Scientist: This site on a PKD domain-containing protein from Actinomycetes mixes arginines with aromatic side chains and an exposed strand backbone. How does a 65-residue minibinder satisfy charge, hydrophobic surface and hydrogen bonding at once?

The target is: MPIHSDNGGRGLRHAHTNFFTPAEQITEVKTIAGVETLMRLTPVEFRWDFGDGTTRVTTTPGASAPKFNTKTATSHIYDETGRYEVTLTIVYIGETSDDGGRTWVLEPDTIQIESDPLQADIFRTVTRNVADDCVENPSAWGCGAPGEDSDPAG

The starting binder is: MRARLKDGILTVVVFAEEMEEQVEKIFNIVREYGIDPLNFIAIPDSPEDAFEFFNKLLEKLREHR

Modelled complex:
Amino acid sequence: MPIHSDNGGRGLRHAHTNFFTPAEQITEVKTIAGVETLMRLTPVEFRWDFGDGTTRVTTTPGASAPKFNTKTATSHIYDETGRYEVTLTIVYIGETSDDGGRTWVLEPDTIQIESDPLQADIFRTVTRNVADDCVENPSAWGCGAPGEDSDPAG
Amino acid sequence: MRARLKDGILTVVVFAEEMEEQVEKIFNIVREYGIDPLNFIAIPDSPEDAFEFFNKLLEKLREHR
């Protein structure tokens, strides 16, 4: 089961990076001891590991949110730049039917399936202060003014 | 273009009106010197401009590897 992100796992530190998965109910038909058995798996819990020591449990698979910096139930803010391995464990409940789907029996154990990892690449920015634009402050960093101690700060 | 390489870190002032020109110039520098984009510091007017810059740059690098 894949993890998706709206820009291929690319994000900025201190901004929301959105993650989601297309996980949905899975239905199979199997013959067990000569009996046709329907099996269905329903995802009920999503355990996110964002790769930076942060984990989260959601009951939604999330959804695409293409606008930059959108907070969702499954978005995450990284405090540091880096390459992170995002993983997801999906908890399914299982049900079976021997009568063509008229009645369903809940299986006693859940099933946990780990996703393929997604690499999140988190880049560094420094917010420019409006008072530091070149018109108001010609000596600001990057305006052509020399300044060995004027390196940008995060 | 306002950019500086210091101590292995490339710092780039991002301007939305010059985005395509900046991406092209930085792309050539990155390929020539083998700079990892995670060693960049982007200084945008808005975080959205920095995000766009990185997306365009990284897509261009992927296409020409």
């Amino acid at each position: 089961m894949p993890i998706h992100s709206d820009n291929g796992g690319r994000g900025l530190r201190h901004a929301h990076t959105n993650f989601f998965t297309p996980a949905e109910q899975i239905t199979e038909v199997k013959t067990i001891a000569g009996v046709e058995t329907l099996m269905r798996l329903t995802p009920v819990e999503f355990r996110w590991d964002f790769g930076d020591g942060t984990t989260r449990v959601t009951t939604t698979p999330g959804a695409s949110a293409p606008k930059f910096n959108t907070k969702t139930a499954t978005s995450h803010i990284y405090d540091e730049t880096g390459r992170y391995e995002v993983t997801l464990t999906i908890v399914y409940i299982g049900e079976t039917s021997d009568d063509g789907g008229r009645t369903w029996v809940l299986e006693p154990d859940t099933i946990q399936i780990e996703s393929d990892p997604l690499q999140a690449d988190i880049f560094r920015t420094v917010t420019r202060n409006v008072a530091d634009d070149c018109v108001e402050n010609p000596s600001a960093w990057g305006c052509g003014a020399p300044g060995e101690d004027s390196d940008p700060a995060g | 273009m306002r950019a500086r390489l210091k101590d292995g870190i490339l710092t780039v002032v991002v301007f939305a009106e010059e985005m395509e020109e900046q991406v092209e110039k930085i792309f050539n520098i990155v390929r020539e010197y083998g700079i990892d984009p995670l060693n960049f510091i982007a200084i945008p007017d808005s975080p959205e401009d920095a995000f766009e810059f990185f997306n365009k740059l990284l897509e261009k690098l992927r296409e020409h590897r």

Colleague: The binder's third strand pairs with the target's backbone, its first two strands cover the area around target Trp141, and its second helix lies across target Leu12, Phe68 and Phe123. All structures and binding effects here are computed, with nothing measured. Each mutant is compared with the reference, the best design so far.

Scientist: Binder Ile43, in the third strand, rests against target Arg128 and Trp141. Does I43E improve binding, or is it a liability?

Colleague: It's a predicted liability, and the mutant has no reliable placement on the target. Glutamate might seem a match for arginine, but losing hydrophobic surface and partly burying a charge probably cost more.

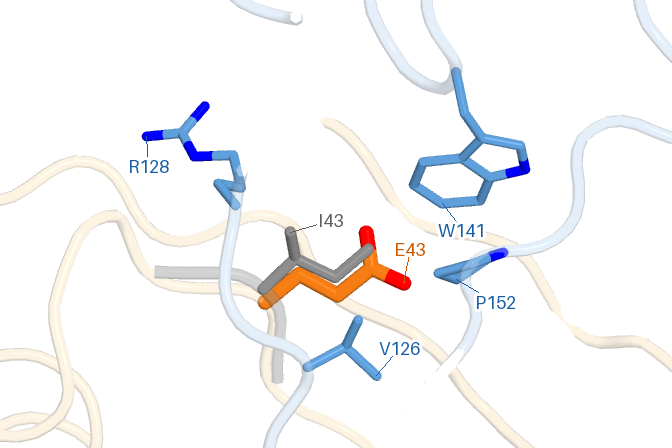
I43E is overlaid on the earlier pose, with the old side chain gray, the new one orange, and target residues including Arg128 and Trp141 blue. Each close-up shows one of several predicted models, with close polar atoms joined by dashes; some don't hold up in repeat predictions, and the text doesn't count them.

Scientist: Does I43V, at that same spot, impair binding?

Colleague: No, predicted binding is left intact, and the reference stays. Valine keeps target Arg128 but loses Trp141, while binder Pro44 gains a backbone hydrogen bond with Arg128. A smaller hydrophobic residue seems sufficient.

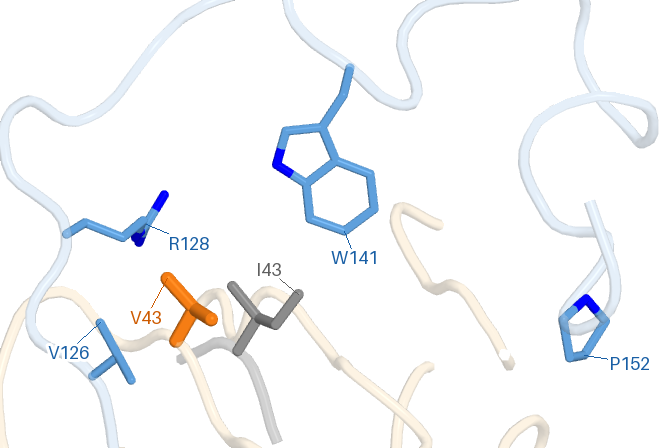
I43V is shown with target Val126, Arg128 and Trp141.

Scientist: Binder Arg4, in the first strand, lies against target Trp141 and forms a salt bridge with Asp151. Would R4S help or hurt?

Colleague: Hurt, by prediction. The modelled complex is too uncertain for contacts to be read, but serine presumably lacks the reach and charge to replace arginine.

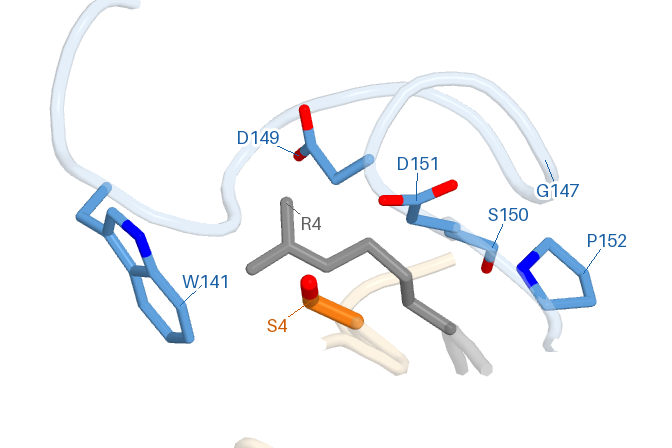
R4S is shown with target Trp141, Asp151 and Pro152.

Scientist: R2H/I43E combines the glutamate with a change at first-strand Arg2, which contacts target Cys134 and Gly142. Is that an improvement or a liability?

Colleague: A predicted liability, with no dependable binding arrangement. I43E is unfavorable alone, so this says little about histidine.

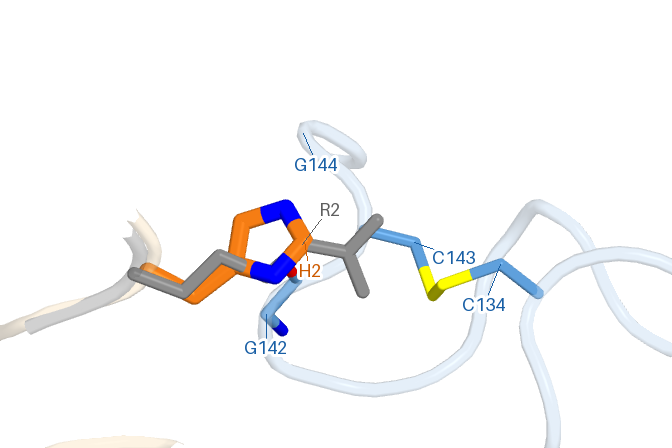
R2H is overlaid on the earlier pose near target Cys134 and Gly142.

Scientist: Binder Pro44, in the third strand, only grazes target Thr125, Val126 and Arg128. Does P44A impair binding?

Colleague: No, predicted binding improves greatly, and this becomes the reference. Ala44 makes backbone hydrogen bonds with target Val126 and Arg128. Proline has no amide hydrogen to donate, so alanine probably lets the strand pairing extend. Binder Val13 and Phe15 also gain contact with target Val130, and binder Leu5 with target Pro152, while binder Ile41 loses target Val126.

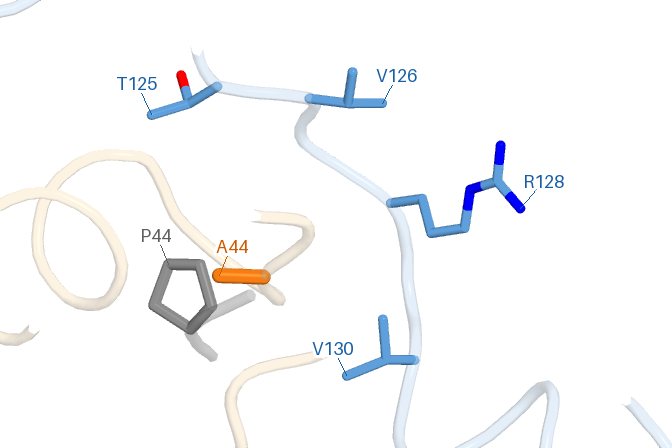
P44A is shown with target Thr125, Val126, Arg128 and Val130.

Scientist: Binder Glu59, in the second helix, forms a salt bridge with target Arg10. Would E59D help or hurt?

Colleague: It's predicted to help, and joins P44A in the reference. Aspartate keeps the bridge, while binder Ile29 loses contact with target Pro152. A shorter side chain may sacrifice less freedom on pairing, though the contacts alone don't explain the gain.

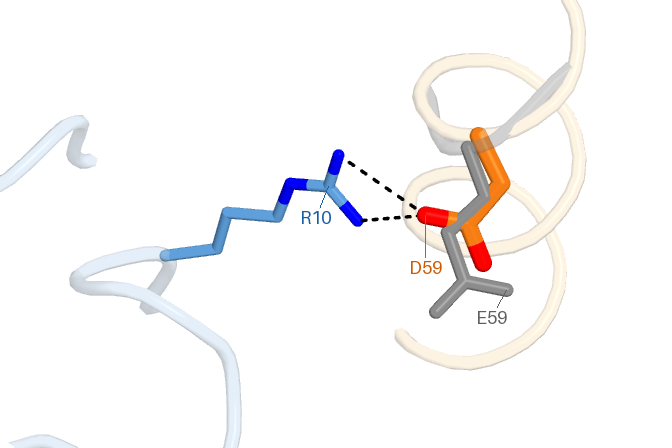
E59D is shown with target Arg10.

Scientist: Binder Arg2 now hydrogen-bonds to the backbone of target Gly142 and Gly144 and touches Pro146. Binder Pro47, in the second helix, meets target Phe68. Does R2V/P47A improve binding, or is it a liability?

Colleague: It's a liability in the prediction. Ala47 retains Phe68, but Val2 only skims target Gly142 and Ser150. The lost hydrogen bonds may matter, although neither change is isolated.

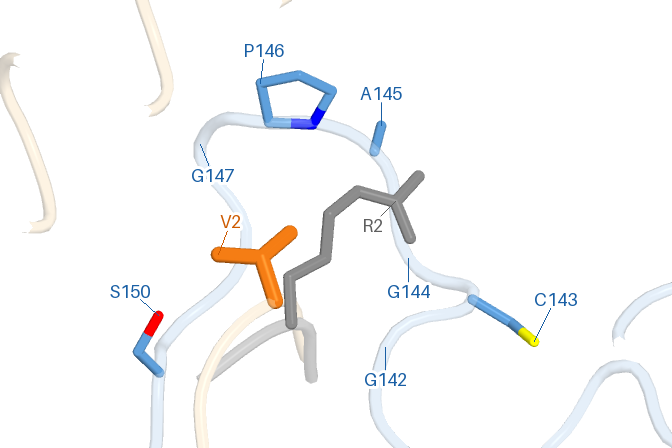
R2V is shown with target Gly142, Gly144, Pro146 and Ser150.

Scientist: Does P47M, replacing that proline beside target Phe68, impair binding?

Colleague: No, computed binding is about the same, so the reference keeps proline. Methionine reaches target Leu12, Ala15 and Thr125 as well as Phe68. Perhaps the cost of ordering a flexible side chain offsets the broader contact.

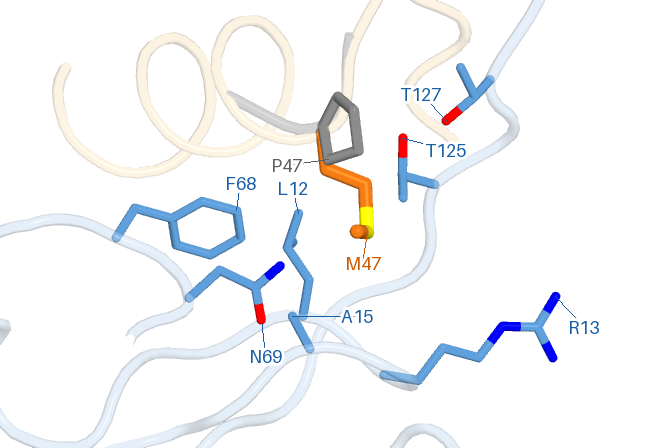
P47M is shown with target Leu12, Ala15, Phe68 and Thr125.

Scientist: Binder Ala44 pairs through its backbone with target Val126 and Arg128. Would A44H help or hurt?

Colleague: Hurt, and by a large predicted margin. Histidine keeps the pairing and touches target Thr125, Val126 and Thr127, and binder Ile43 gains target Trp141. However, binder Arg2, Glu18 and Ala42 lose interactions with target Gly144, Pro146 and Thr125, respectively. Accommodating the ring may shift the binder.

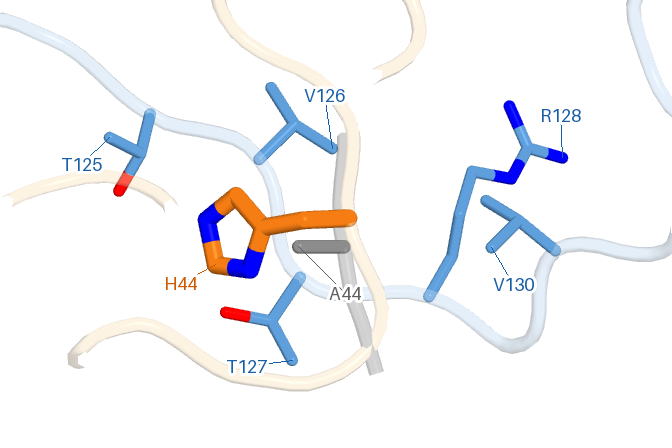
A44H is shown with target Thr125, Val126, Thr127 and Arg128.

Scientist: Leu38, in a binder loop, sits against target Gly82, Arg83 and Phe123. Is L38F an improvement or a liability?

Colleague: A severe predicted liability. Phenylalanine keeps those neighbors and adds target Asp121. As with A44H, binder Ile43 gains target Trp141, while the binder loses its links to target Gly144 and Pro146. The larger side chain may fit only by disturbing the rest of the interface.

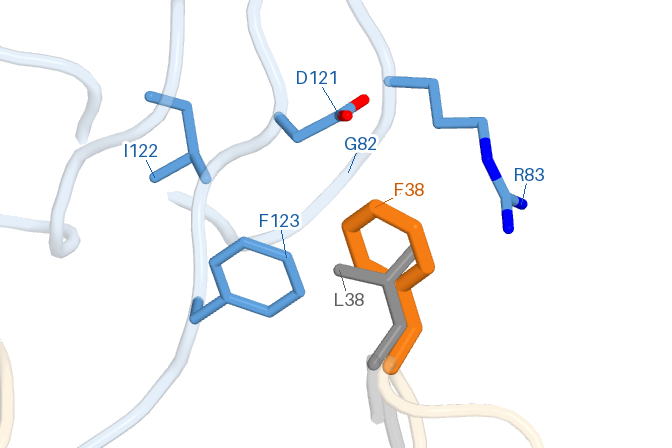
L38F is shown with target Gly82, Arg83, Asp121 and Phe123.

Scientist: The binder's N-terminal Met1 makes a backbone hydrogen bond with target Gly142. Does M1Q impair binding?

Colleague: Yes, predicted binding is badly impaired, and the binder's position becomes uncertain. Glutamine could make the same backbone bond, so that contact doesn't explain the loss.

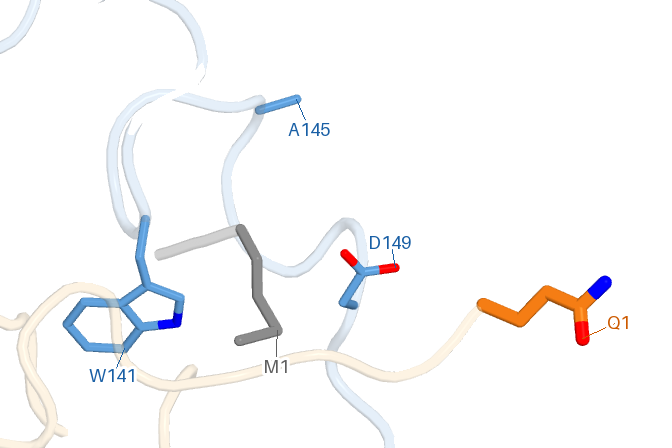
M1Q is overlaid on the earlier pose near target Trp141, Ala145 and Asp149.

Scientist: Binder Asn55, in the second helix, hydrogen-bonds to target Arg10. Would N55R help or hurt?

Colleague: It's expected to hurt a great deal. Arg55 makes only glancing contact with target Asn7 and Arg10, and binder Arg2 loses its hydrogen bond to target Gly142. The likely trouble is replacing a compact partner for Arg10 with a long side chain of like charge.

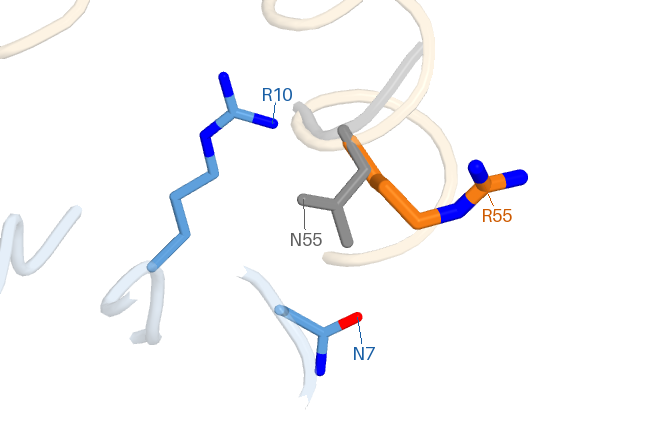
N55R is shown with target Asn7 and Arg10.

Scientist: First-strand Leu5 lightly touches target Pro152, and Pro37, in a binder loop, brushes target Phe123. Does L5I/P37E improve binding, or is it a liability?

Colleague: It's a major predicted liability, leaving no trustworthy picture of the complex. Removing proline might loosen the loop, or isoleucine might disturb the binder's own packing, but the effects can't be separated.

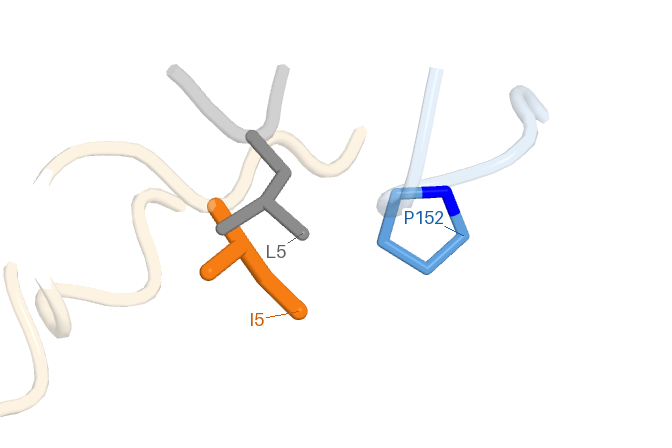
L5I is shown with target Pro152.

Scientist: Third-strand Phe40 has marginal contact with target Arg124, and binder Pro47 still meets target Phe68. Does F40I/P47M impair binding?

Colleague: No, it improves predicted binding, and both changes enter the reference. Ile40 remains at the fringe of Arg124, while Met47 spans target Leu12, Ala15, Phe68 and Thr125. Since P47M alone is neutral, F40I appears to contribute, either by itself or together with methionine. Its contacts don't reveal how.

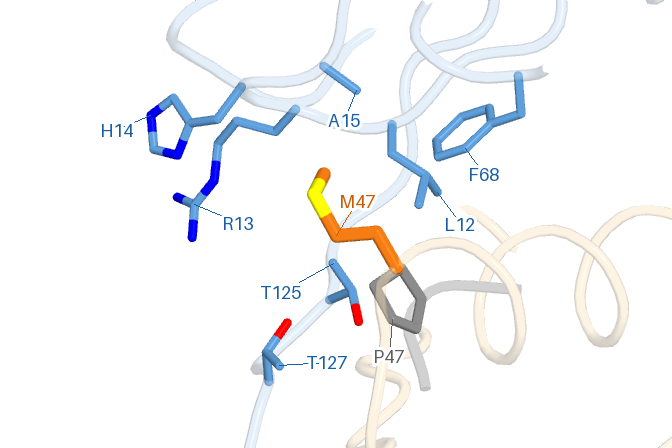
P47M is shown in the double mutant with target Leu12, Ala15, Phe68 and Thr125.

Scientist: In this reference, binder Arg2 only skims target Cys134, Trp141, Gly142 and Cys143. Would R2I help or hurt?

Colleague: Neither, really, in the prediction, so it isn't kept. Ile2 settles against target Gly142, and binder Ala50 gains contact with target Thr125. The loosely engaged arginine probably has little to lose.

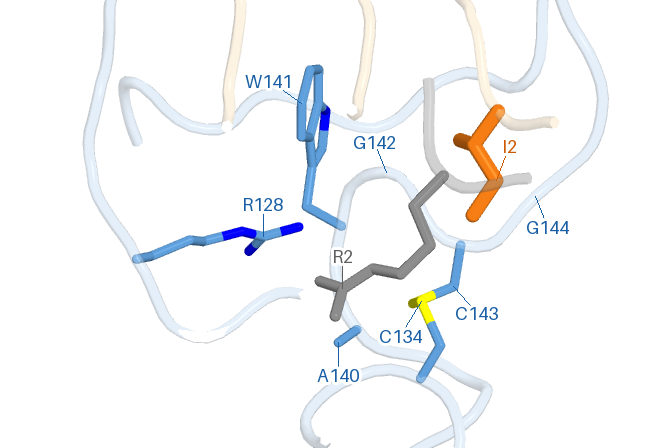
R2I is shown with target Cys134, Trp141, Gly142 and Cys143.

Scientist: Is R2Q, replacing the same lightly touching arginine, an improvement or a liability?

Colleague: Neither; it's predicted to be neutral. Glutamine just brushes target Gly142 and Asp149, suggesting the positive charge is dispensable here.

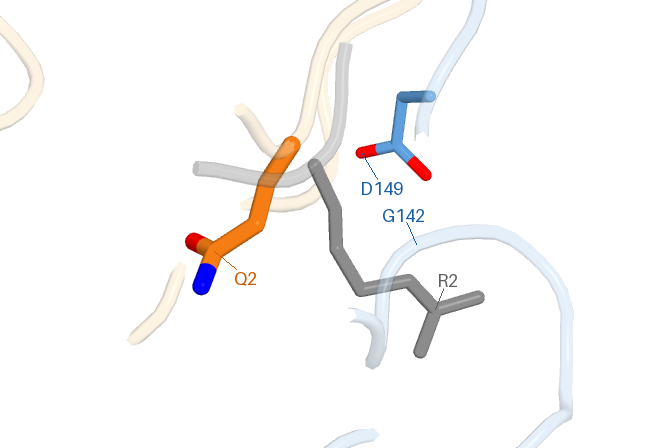
R2Q is shown near target Gly142 and Asp149, with the old binder overlaid on the new pose.

Scientist: Does reversing that charge with R2E impair binding?

Colleague: No, modelled binding is left intact, and the reference keeps arginine. Glutamate has only faint contact with target Gly142 and probably stays largely in water.

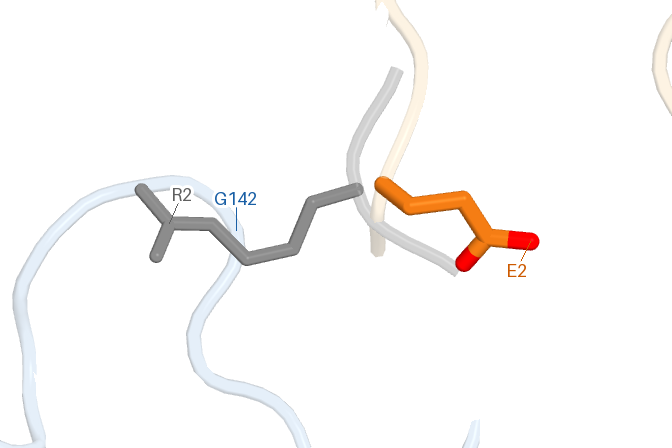
R2E is shown near target Gly142, with the old binder overlaid on the new pose.

Scientist: Ser46, in the loop before the binder's second helix, grazes target Thr127. Would S46N help or hurt?

Colleague: Neither, by prediction, so serine stays. Asparagine touches Thr127 just as lightly, and apparently neither small polar residue contributes much to the interface.

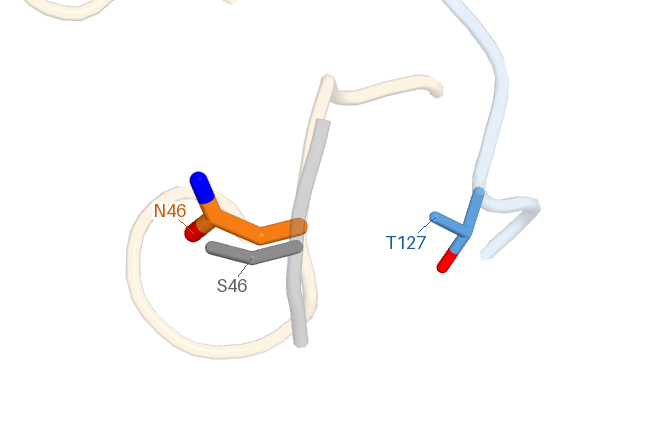
S46N is shown with target Thr127.

Scientist: Binder Leu5 now has no consistent target partner, while binder Asn55 hydrogen-bonds to target Arg10. Does L5S/N55E improve binding, or is it a liability?

Colleague: It's a predicted liability, even though Ser5 touches target Pro152 and hydrogen-bonds to its backbone, and Glu55 forms a salt bridge with Arg10. Those contacts don't explain the decline. Losing leucine might weaken the binder's fold, but either change could be responsible.

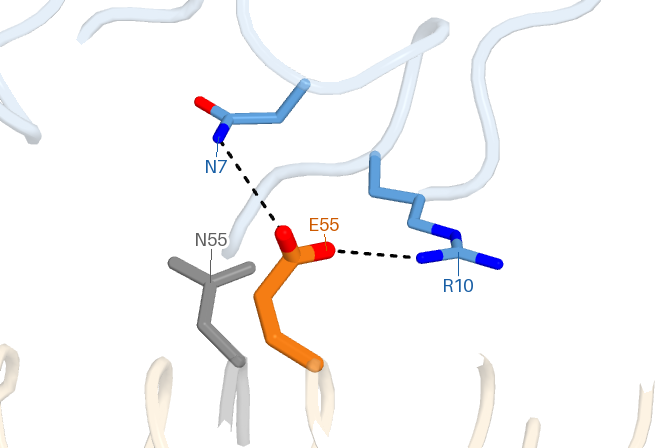
N55E is shown with target Asn7 and Arg10.

Scientist: Which design comes out best overall?

Colleague: The one carrying F40I/P44A/P47M/E59D. It is predicted to bind far better than the start, with a confidently modelled interface.

Its sequence is: MRARLKDGILTVVVFAEEMEEQVEKIFNIVREYGIDPLNIIAIADSMEDAFEFFNKLLDKLREHR

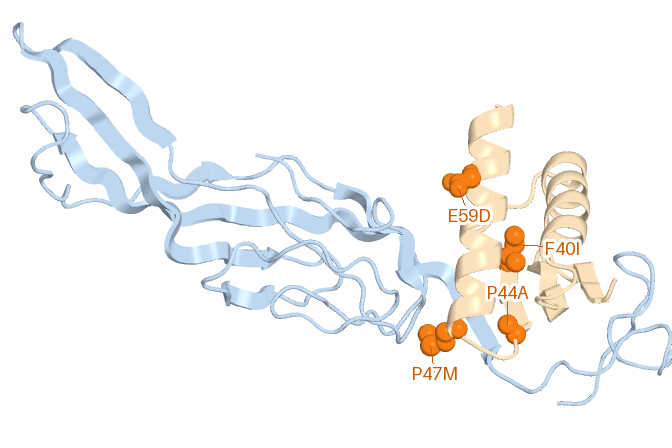
The final complex shows the target in pale blue and the binder in pale orange, with side chains that differ from the start as orange spheres.

Scientist: So what does this target want from a binder?

Colleague: The predictions favor a strand that pairs through binder Ala42 and Ala44 with target Arg124, Val126 and Arg128. Position 44 does best with a small side chain and a free backbone amide, position 43 with isoleucine or valine, and position 38 with leucine. Binder Arg4 supplies a long side chain against target Trp141, while binder Asn55 and Asp59 offer target Arg10 a hydrogen bond and a short acidic partner. Ile40 and Met47 are favored together, and Met1 is best retained.

The modelled interface also rests on binder Phe51, Phe54 and Leu58 covering the patch around target Leu12 and Phe123, binder Val13 and Phe15 meeting target Val130, and binder Asp36 pairing with target Arg83, though no mutant tests these.

The predictions argue against proline or histidine at binder position 44, glutamate at 43, phenylalanine at 38, serine at 4 and arginine at 55. Positions 2 and 46 tolerate the changes tried in the final design. Added contact alone is a poor guide, since a larger side chain can touch more of the target while interactions elsewhere are lost.